The starting design is a 68-residue helical minibinder that rests its third and fourth helices against its target, a portion of the Staphylococcus ATP-dependent DNA helicase RecQ.

Target sequence: MILQLKKLLSNEVEVFTTPFKQKATEKVFINTVEGVDRVLFSQLVEVRKKLSDKLTIAPVSIFSDYTLEEFAKRKPASKQDMINIDGVGSYKLKHYCPAFLETIQNYKAKV

Starting binder: MKEKLYNYFLKKHGKKLSSPSLKKLFKRYVRKLKKMSFSEEEIIDIIEMFDDLNEYEMIAQLEYLLKQ

Predicted structure:
């Protein structure tokens, strides 16, 4: 059972309670060329990769780069904020968004 | 009733696929899923996951699992 066992492991994926660490100097020089925080975007790409590996779901089938750029730009604070962003449906909101919200919240607390 | 769930899966999401070769790819994917002995609840969850996928994302998922 790939998806359900990984779904059970995804319920324990809340192990992202320990924020992954980034170099502090990169946070001072945020790249906002298109209004997108590229340091945060890079962290969100890593969250997607970890979910992709853990769940055996193609990265684009979790969230496209476009959606991650919107997350890095808008920095949603809640599921209610996230559902309004293109590419976020009900399944993705329930199963994937918590990991991304935690990362965004932790990033904002360090800036 | 697992057979009915997999037939529903093929019929519901197969409509997203624009070519016969892609529909064959999806049949291979479902055949691989059948070998994994998922419960009915797990099959339903897989079907729901595909609800949020467009054709491009669906194709990526099919290829990703079949590569495993």
């Amino acid at each position: 059972m790939i998806l359900q066992l990984k779904k059970l492991l995804s319920n324990e994926v809340e192990v992202f309670t320990t924020p992954f660490k980034q170099k502090a100097t990169e946070k001072v020089f945020i790249n906002t060329v298109e209004g997108v925080d590229r340091v945060l975007f890079s962290q969100l790409v890593e969250v997607r990769k970890k979910l992709s590996d853990k769940l055996t779901i193609a990265p684009v089938s979790i969230f496209s780069d476009y959606t991650l750029e919107e997350f890095a730009k808008r920095k949603p604070a809640s599921k209610q904020d996230m559902i309004n962003i293109d590419g976020v449906g009900s399944y993705k909101l329930k199963h994937y968004c918590p990991a991304f919200l935690e990362t965004i919240q932790n990033y904002k607390a360090k800036v | 009733m697992k057979e009915k769930l997999y037939n529903y899966f093929l019929k519901k999401h197969g409509k997203k696929l624009s070519s016969p070769s892609l529909k064959k790819l999806f049949k291979r994917y479902v055949r691989k899923l059948k070998k994994m002995s998922f419960s009915e609840e797990e099959i339903i969850d897989i079907i729901e996951m595909f609800d949020d996928l467009n054709e491009y994302e669906m194709i990526a998922q099919l290829e990703y699992l079949l590569k495993q």

Nothing here rests on a measured affinity: the structures and outcomes are all computed predictions.

On helix 3, the binder's D45, E48 and M49 surround target Y91, with M49 also reaching target I57, while binder D52 hydrogen-bonds to the target backbone at S90, Y91 and K92. Binder L53, Y56 and E57 cover target V60 and S61. Further along helix 4, binder Q61 and Y64 meet the target's T56–A58 loop, and Q68 touches target T56. All replacements below are in the binder, and the starting design is the current lead to begin with.

The first mutant, E48D with Q61I, is predicted to bind much worse, with no reliable placement on the target. E48 lies against target Y91, and Q61 hydrogen-bonds to the backbone of target T56 and A58. Aspartate has less reach and isoleucine's side chain cannot make those bonds, so either could be responsible.

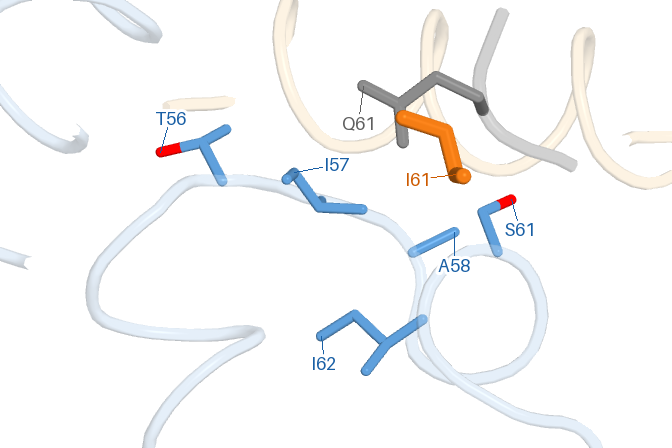
Q61I overlaid on the earlier pose near target T56, I57 and A58, with the old side chain gray, the new one orange and target residues blue. Each close-up shows one of several predicted models, with close polar atoms joined by dashes; some don't hold up in repeat predictions, and the text doesn't count them.

With I46M and Q61K, the modelled interaction gets far weaker and the pose is again uncertain. I46 has no lasting target contact, which puts suspicion on Q61K. Lysine can donate hydrogen bonds, but unlike glutamine's amide it cannot also accept them.

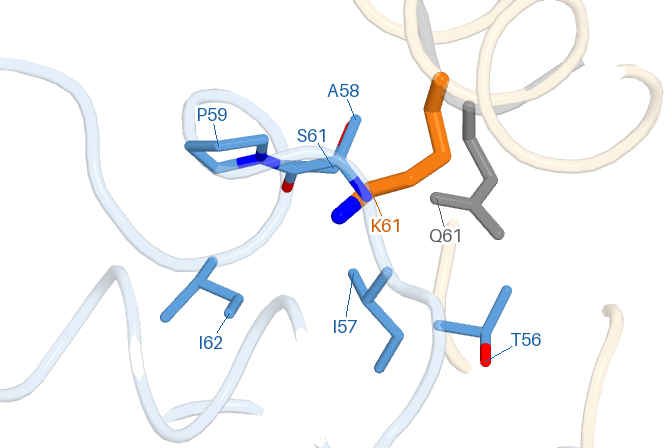
Q61K overlaid on the earlier pose beside target T56, I57 and A58.

E42L plus L53M leaves predicted binding about the same, and the current lead stays. Position 42 on helix 3 is off the interface either way. In the loop, M53 touches target S61 just as leucine does, suggesting that either hydrophobic side chain can serve.

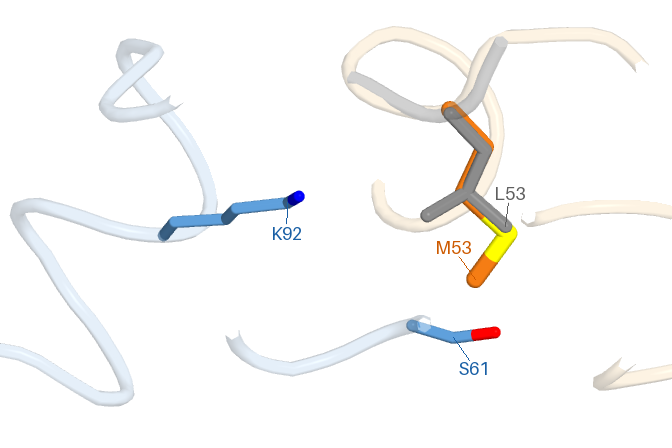
L53M with target S61 and K92.

The E41D and M49A mutant is predicted to bind far worse and finds no dependable pose. E41 makes no regular contact, whereas M49 spans target I57 and Y91. Cutting it back to a methyl group probably leaves a gap between those hydrophobic side chains.

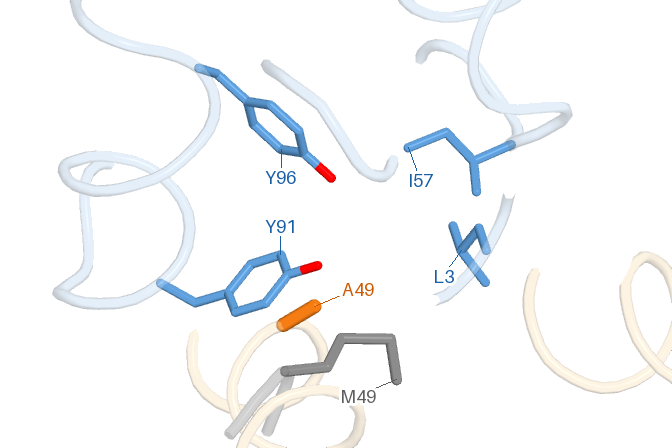
M49A with target I57, Y91 and Y96.

F38Q together with A60V weakens the modelled interaction. Loop position 38 stays clear of the target, while A60 on helix 4 only grazes target A58, V60 and S61. The new valine presses against target V60 and binder Q61 picks up target S61, but binder M49 loses target I57. The extra bulk may shift the binder, although losing F38 could also disturb its fold.

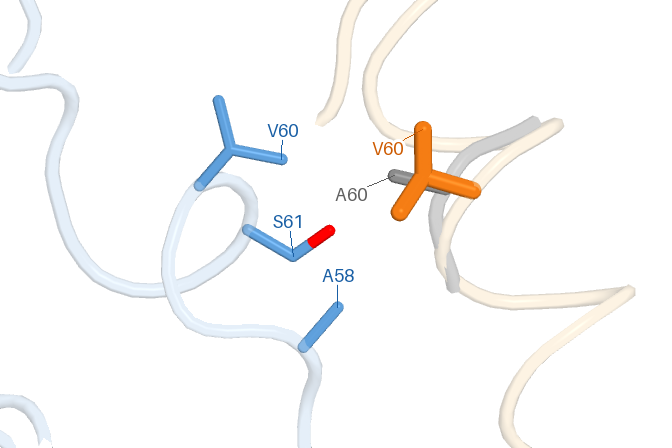
A60V with target A58, V60 and S61.

Next come M49S and D52N, which make the modelled interaction much weaker and leave the binder without a clear position. Serine is too small and polar to reproduce methionine's packing. D52 sits at the start of a target helix, where exposed backbone NH groups suit a negative carboxylate, and neutral asparagine is probably a poorer partner.

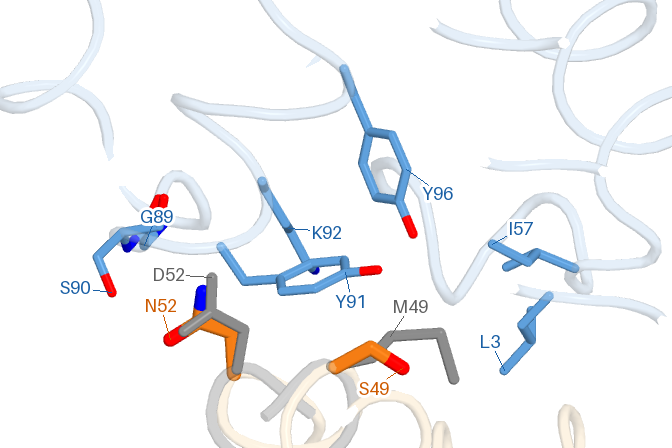
D52N and M49S overlaid on the earlier pose near target I57 and G89–K92.

Combining Q61L with Y64M gives a mutant predicted to bind much worse, with no trustworthy pose. Besides Q61's backbone bonds, it removes the hydroxyl that links Y64 to target S52 and the ring that covers target T56, I57 and A58. Hydrophobic bulk alone appears insufficient for this loop.

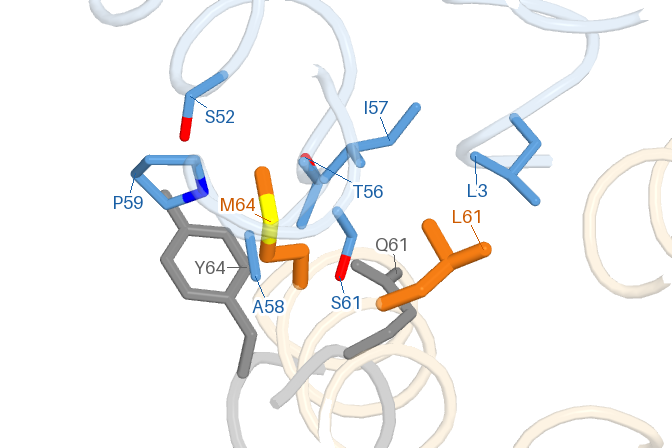
Y64M and Q61L overlaid on the earlier pose near target S52, T56, I57 and A58.

For L53Y with Q61Y, predicted binding falls sharply and the placement is unresolved. A large ring may crowd target S61, where L53 sits. At binder position 61, tyrosine's hydroxyl is probably too far out to reproduce the amide's bonds to the target loop.

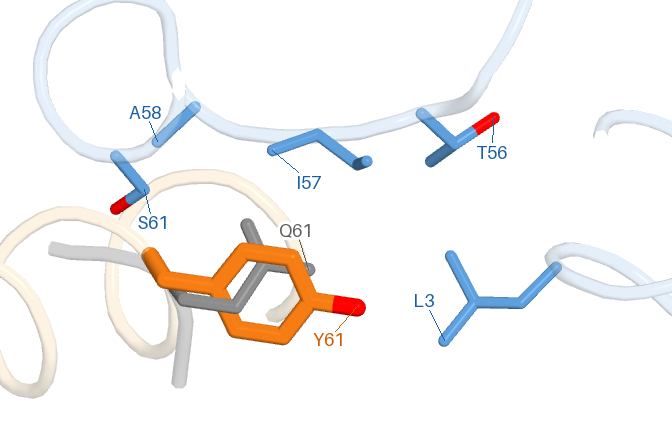
Q61Y overlaid on the earlier pose beside target T56, I57 and A58.

E41D paired with E57L is predicted to bind far worse, again without a settled pose. E41 is away from the interface, but E57 touches target V60 and S61, hydrogen-bonds to S61 through its own backbone and forms a salt bridge with target K92. Leucine keeps the backbone but offers that lysine no polar partner.

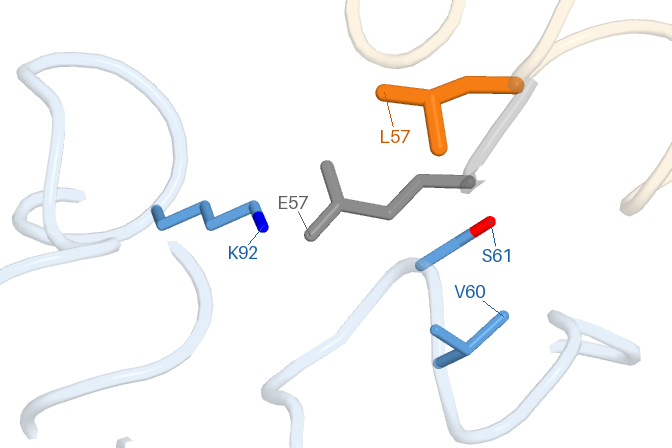
E57L with target V60, S61 and K92.

With L10Y and K16R, the modelled interaction gets stronger, and this mutant becomes the current lead. Both positions are on helix 1 and neither holds a lasting target contact before or after, so the contacts do not explain the gain. An effect on the binder's own fold is possible.

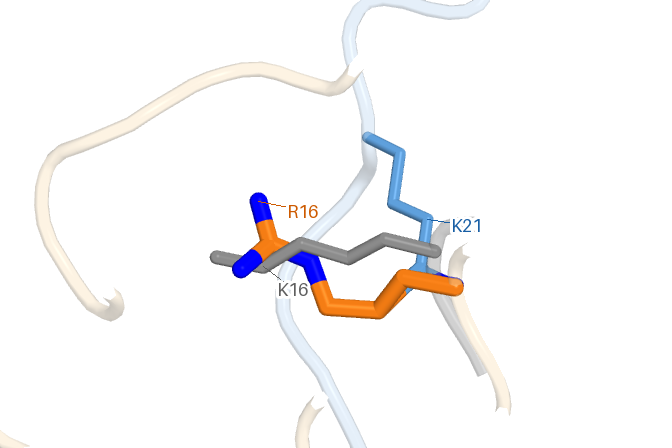
K16R near target K21, with the old binder overlaid on the new pose.

Adding A60P and Y64H to that lead gives a mutant predicted to bind much worse, with no credible placement. Proline in place of the lightly touching A60 is likely to distort helix 4. Histidine is shorter than tyrosine and may fall short of target S52 while covering less of the T56–A58 loop.

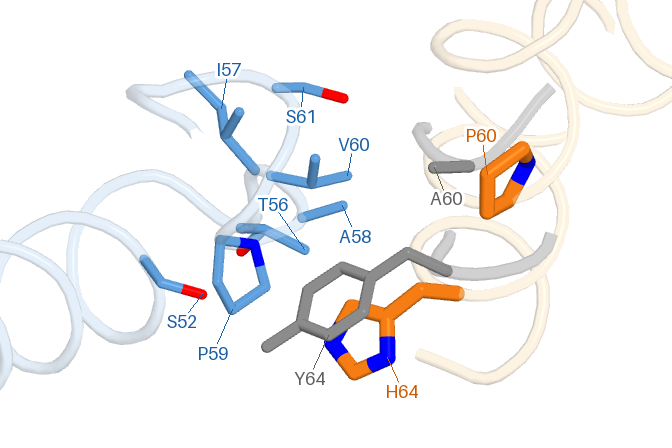
Y64H and A60P overlaid on the earlier pose near target S52 and T56–S61.

E55A with Q68D makes the modelled interaction far weaker. Position 55 on helix 4 has no regular target contact in either form. The terminal Q68 only brushes target T56 in the current lead, and aspartate loses even that, which seems too little to explain so large a drop.

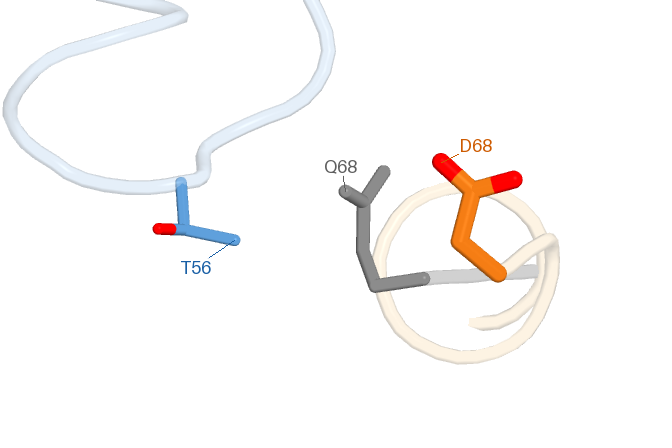
Q68D with target T56.

The mutant carrying M49V and D52I is predicted to bind much worse and cannot be placed reliably. Valine is hydrophobic but probably too short to span target I57 and Y91. Isoleucine cannot accept D52's hydrogen bonds from the target's S90–K92 backbone, and both β-branched residues are less suited to a helix than methionine.

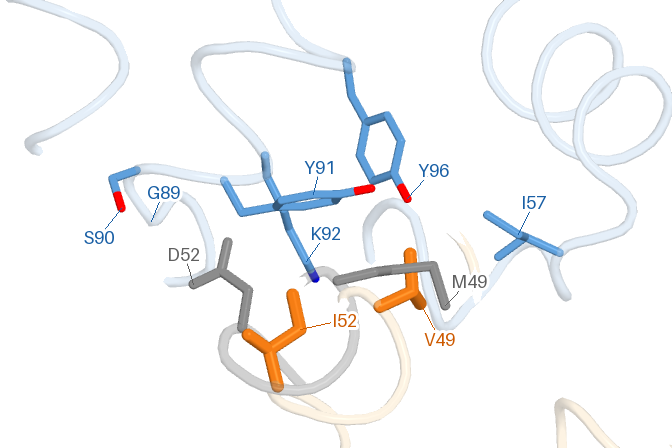
D52I and M49V with target I57 and G89–K92.

When E57L is paired with E41K, the modelled interaction is far weaker and the pose doubtful. The leucine again removes the salt bridge to target K92. Its companion at the non-contacting position 41 now carries the opposite charge to before, so the shared E57L is the likelier cause, though it is never tested alone.

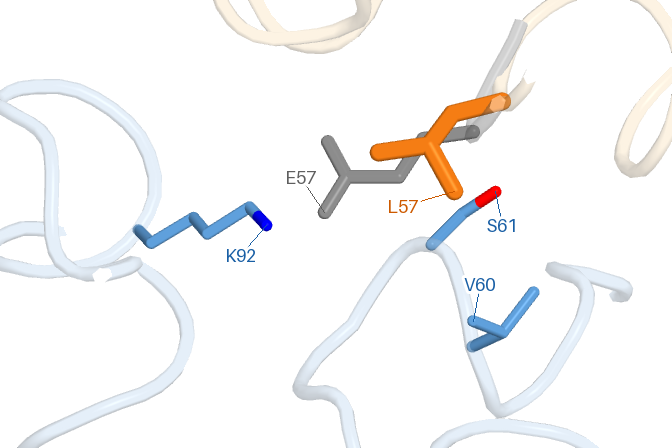
E57L with target V60, S61 and K92.

L5V with R16W is predicted to bind much worse. Neither helix 1 position keeps in touch with the target, yet the interface shifts: binder D45 loses target Y91 and binder M49 loses target I57. Binder D52 gains a bond to the backbone of target G89 and binder Q61 reaches target S61, apparently without compensating. Changes within the bundle may be moving helix 3.

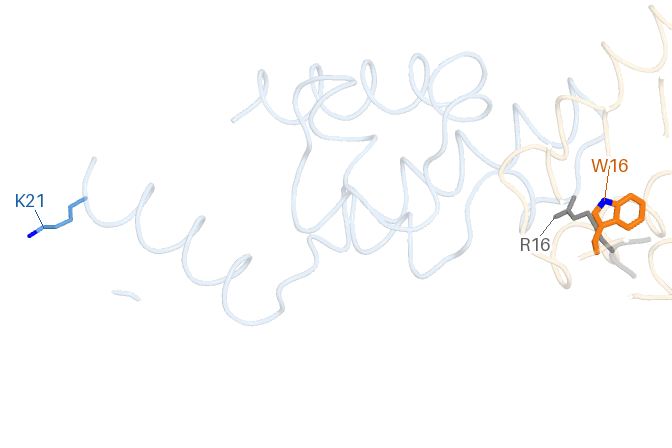
R16W near target K21.

The E57Q and L62M mutant is predicted to bind better and takes over as the current lead. Q57 keeps the contact and backbone bond with target S61, trades the salt bridge to target K92 for a hydrogen bond, and adds a bond to the backbone of target V60. An amide both donates and accepts, which plausibly suits this spot; set beside E57L, it suggests that polarity matters more than charge. M62, like the leucine before it, stays off the target, but an indirect contribution cannot be excluded.

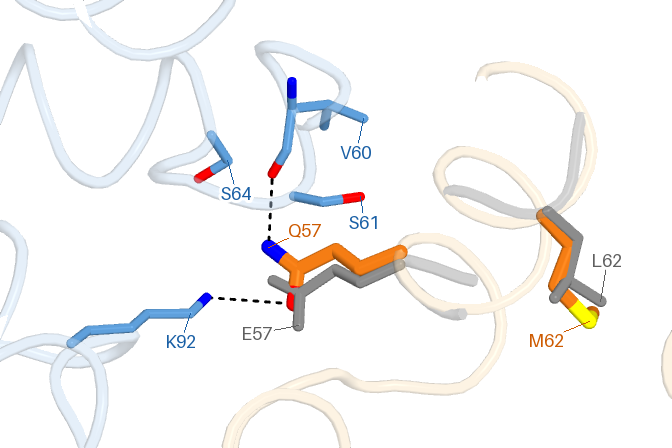
E57Q and L62M with target V60, S61, S64 and K92.

On this new background, E48F and Q61N weaken the modelled interaction greatly, leaving no convincing pose. Phenylalanine puts a bulky ring where E48 rests against target Y91. Asparagine retains Q61's amide but is one carbon shorter, so it may not reach the backbone of target T56 and A58.

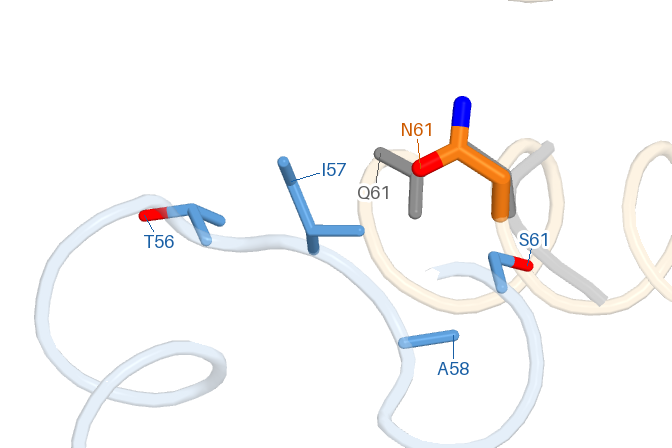
Q61N overlaid on the earlier pose beside target T56, I57 and A58.

D45E with E48Y is predicted to bind far worse. Y48 still lies against target Y91, but the longer E45 gives up aspartate's hydrogen bond and packing there and touches target L9 instead. Binder Q57 gains packing with target V60 while losing its bond to target K92. Keeping the charge at position 45 does not seem to be enough.

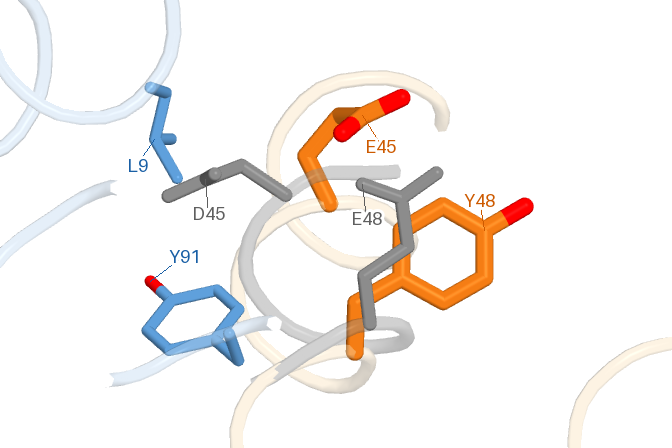
D45E and E48Y near target L9 and Y91, with the old binder overlaid on the new pose.

With D45S and A60K, predicted binding drops steeply. S45 likewise leaves target Y91 for target L9, K60 leans on target V60 where alanine hardly touches, and binder Q57 again loses target K92. Both a longer and a smaller residue at 45 miss Y91, hinting that aspartate's geometry matters, although the lysine may share the blame.

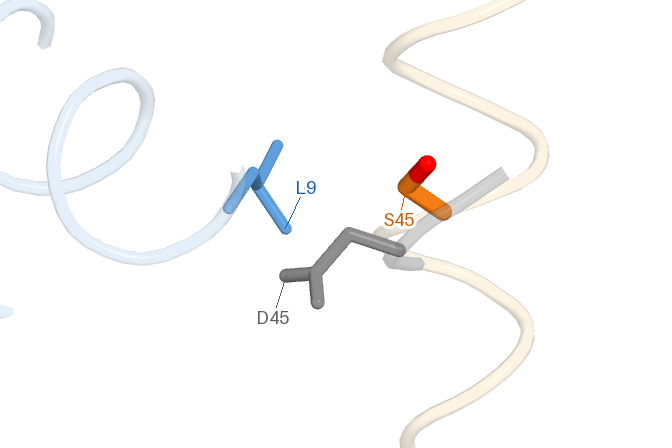
D45S near target L9, with the old binder overlaid on the new pose.

The best design overall carries L10Y, K16R, E57Q and L62M. It is predicted to bind much better than the start, and its modelled interface is well defined. Of those replacements, only E57Q contacts the target consistently.

Final binder: MKEKLYNYFYKKHGKRLSSPSLKKLFKRYVRKLKKMSFSEEEIIDIIEMFDDLNEYQMIAQMEYLLKQ

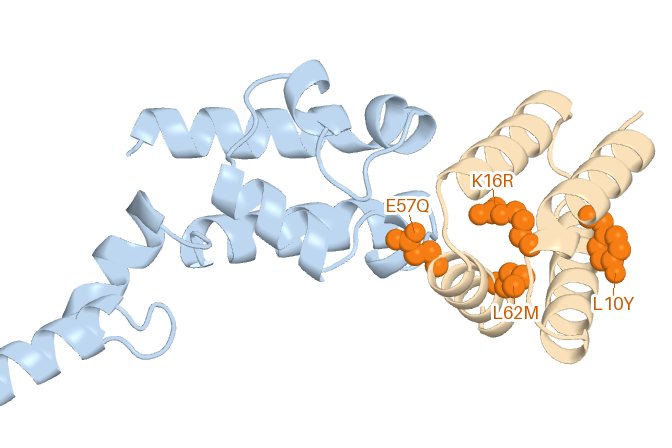
The whole final complex, with the target pale blue, the binder pale orange and side chains that differ from the start as orange spheres.

Since the replacements all come in pairs, preferences at single positions remain inferences. Around target Y91, the predictions favor a binder with aspartate at 45, glutamate at 48 and a long hydrophobic methionine at 49 that also reaches target I57, plus aspartate at 52 to cap the target's S90–K92 backbone. Along the target's T56–A58 loop, they favor glutamine at binder position 61 for the backbone hydrogen bonds and tyrosine at 64 to cover the loop and reach target S52. Near target V60, S61 and K92, they favor a polar residue at binder position 57, with glutamine in the best design, a small alanine at 60, and leucine or methionine at 53.

The predictions argue against shortening binder M49, swapping the hydrogen-bonding side chains at 52, 57, 61 or 64 for hydrophobic ones, and putting bulk or proline at 60. Even the conservative-looking D45E, D52N and Q61N appear only in mutants predicted to bind much worse. Positions away from the interface need care too, since helix 1 replacements move the modelled interaction in both directions.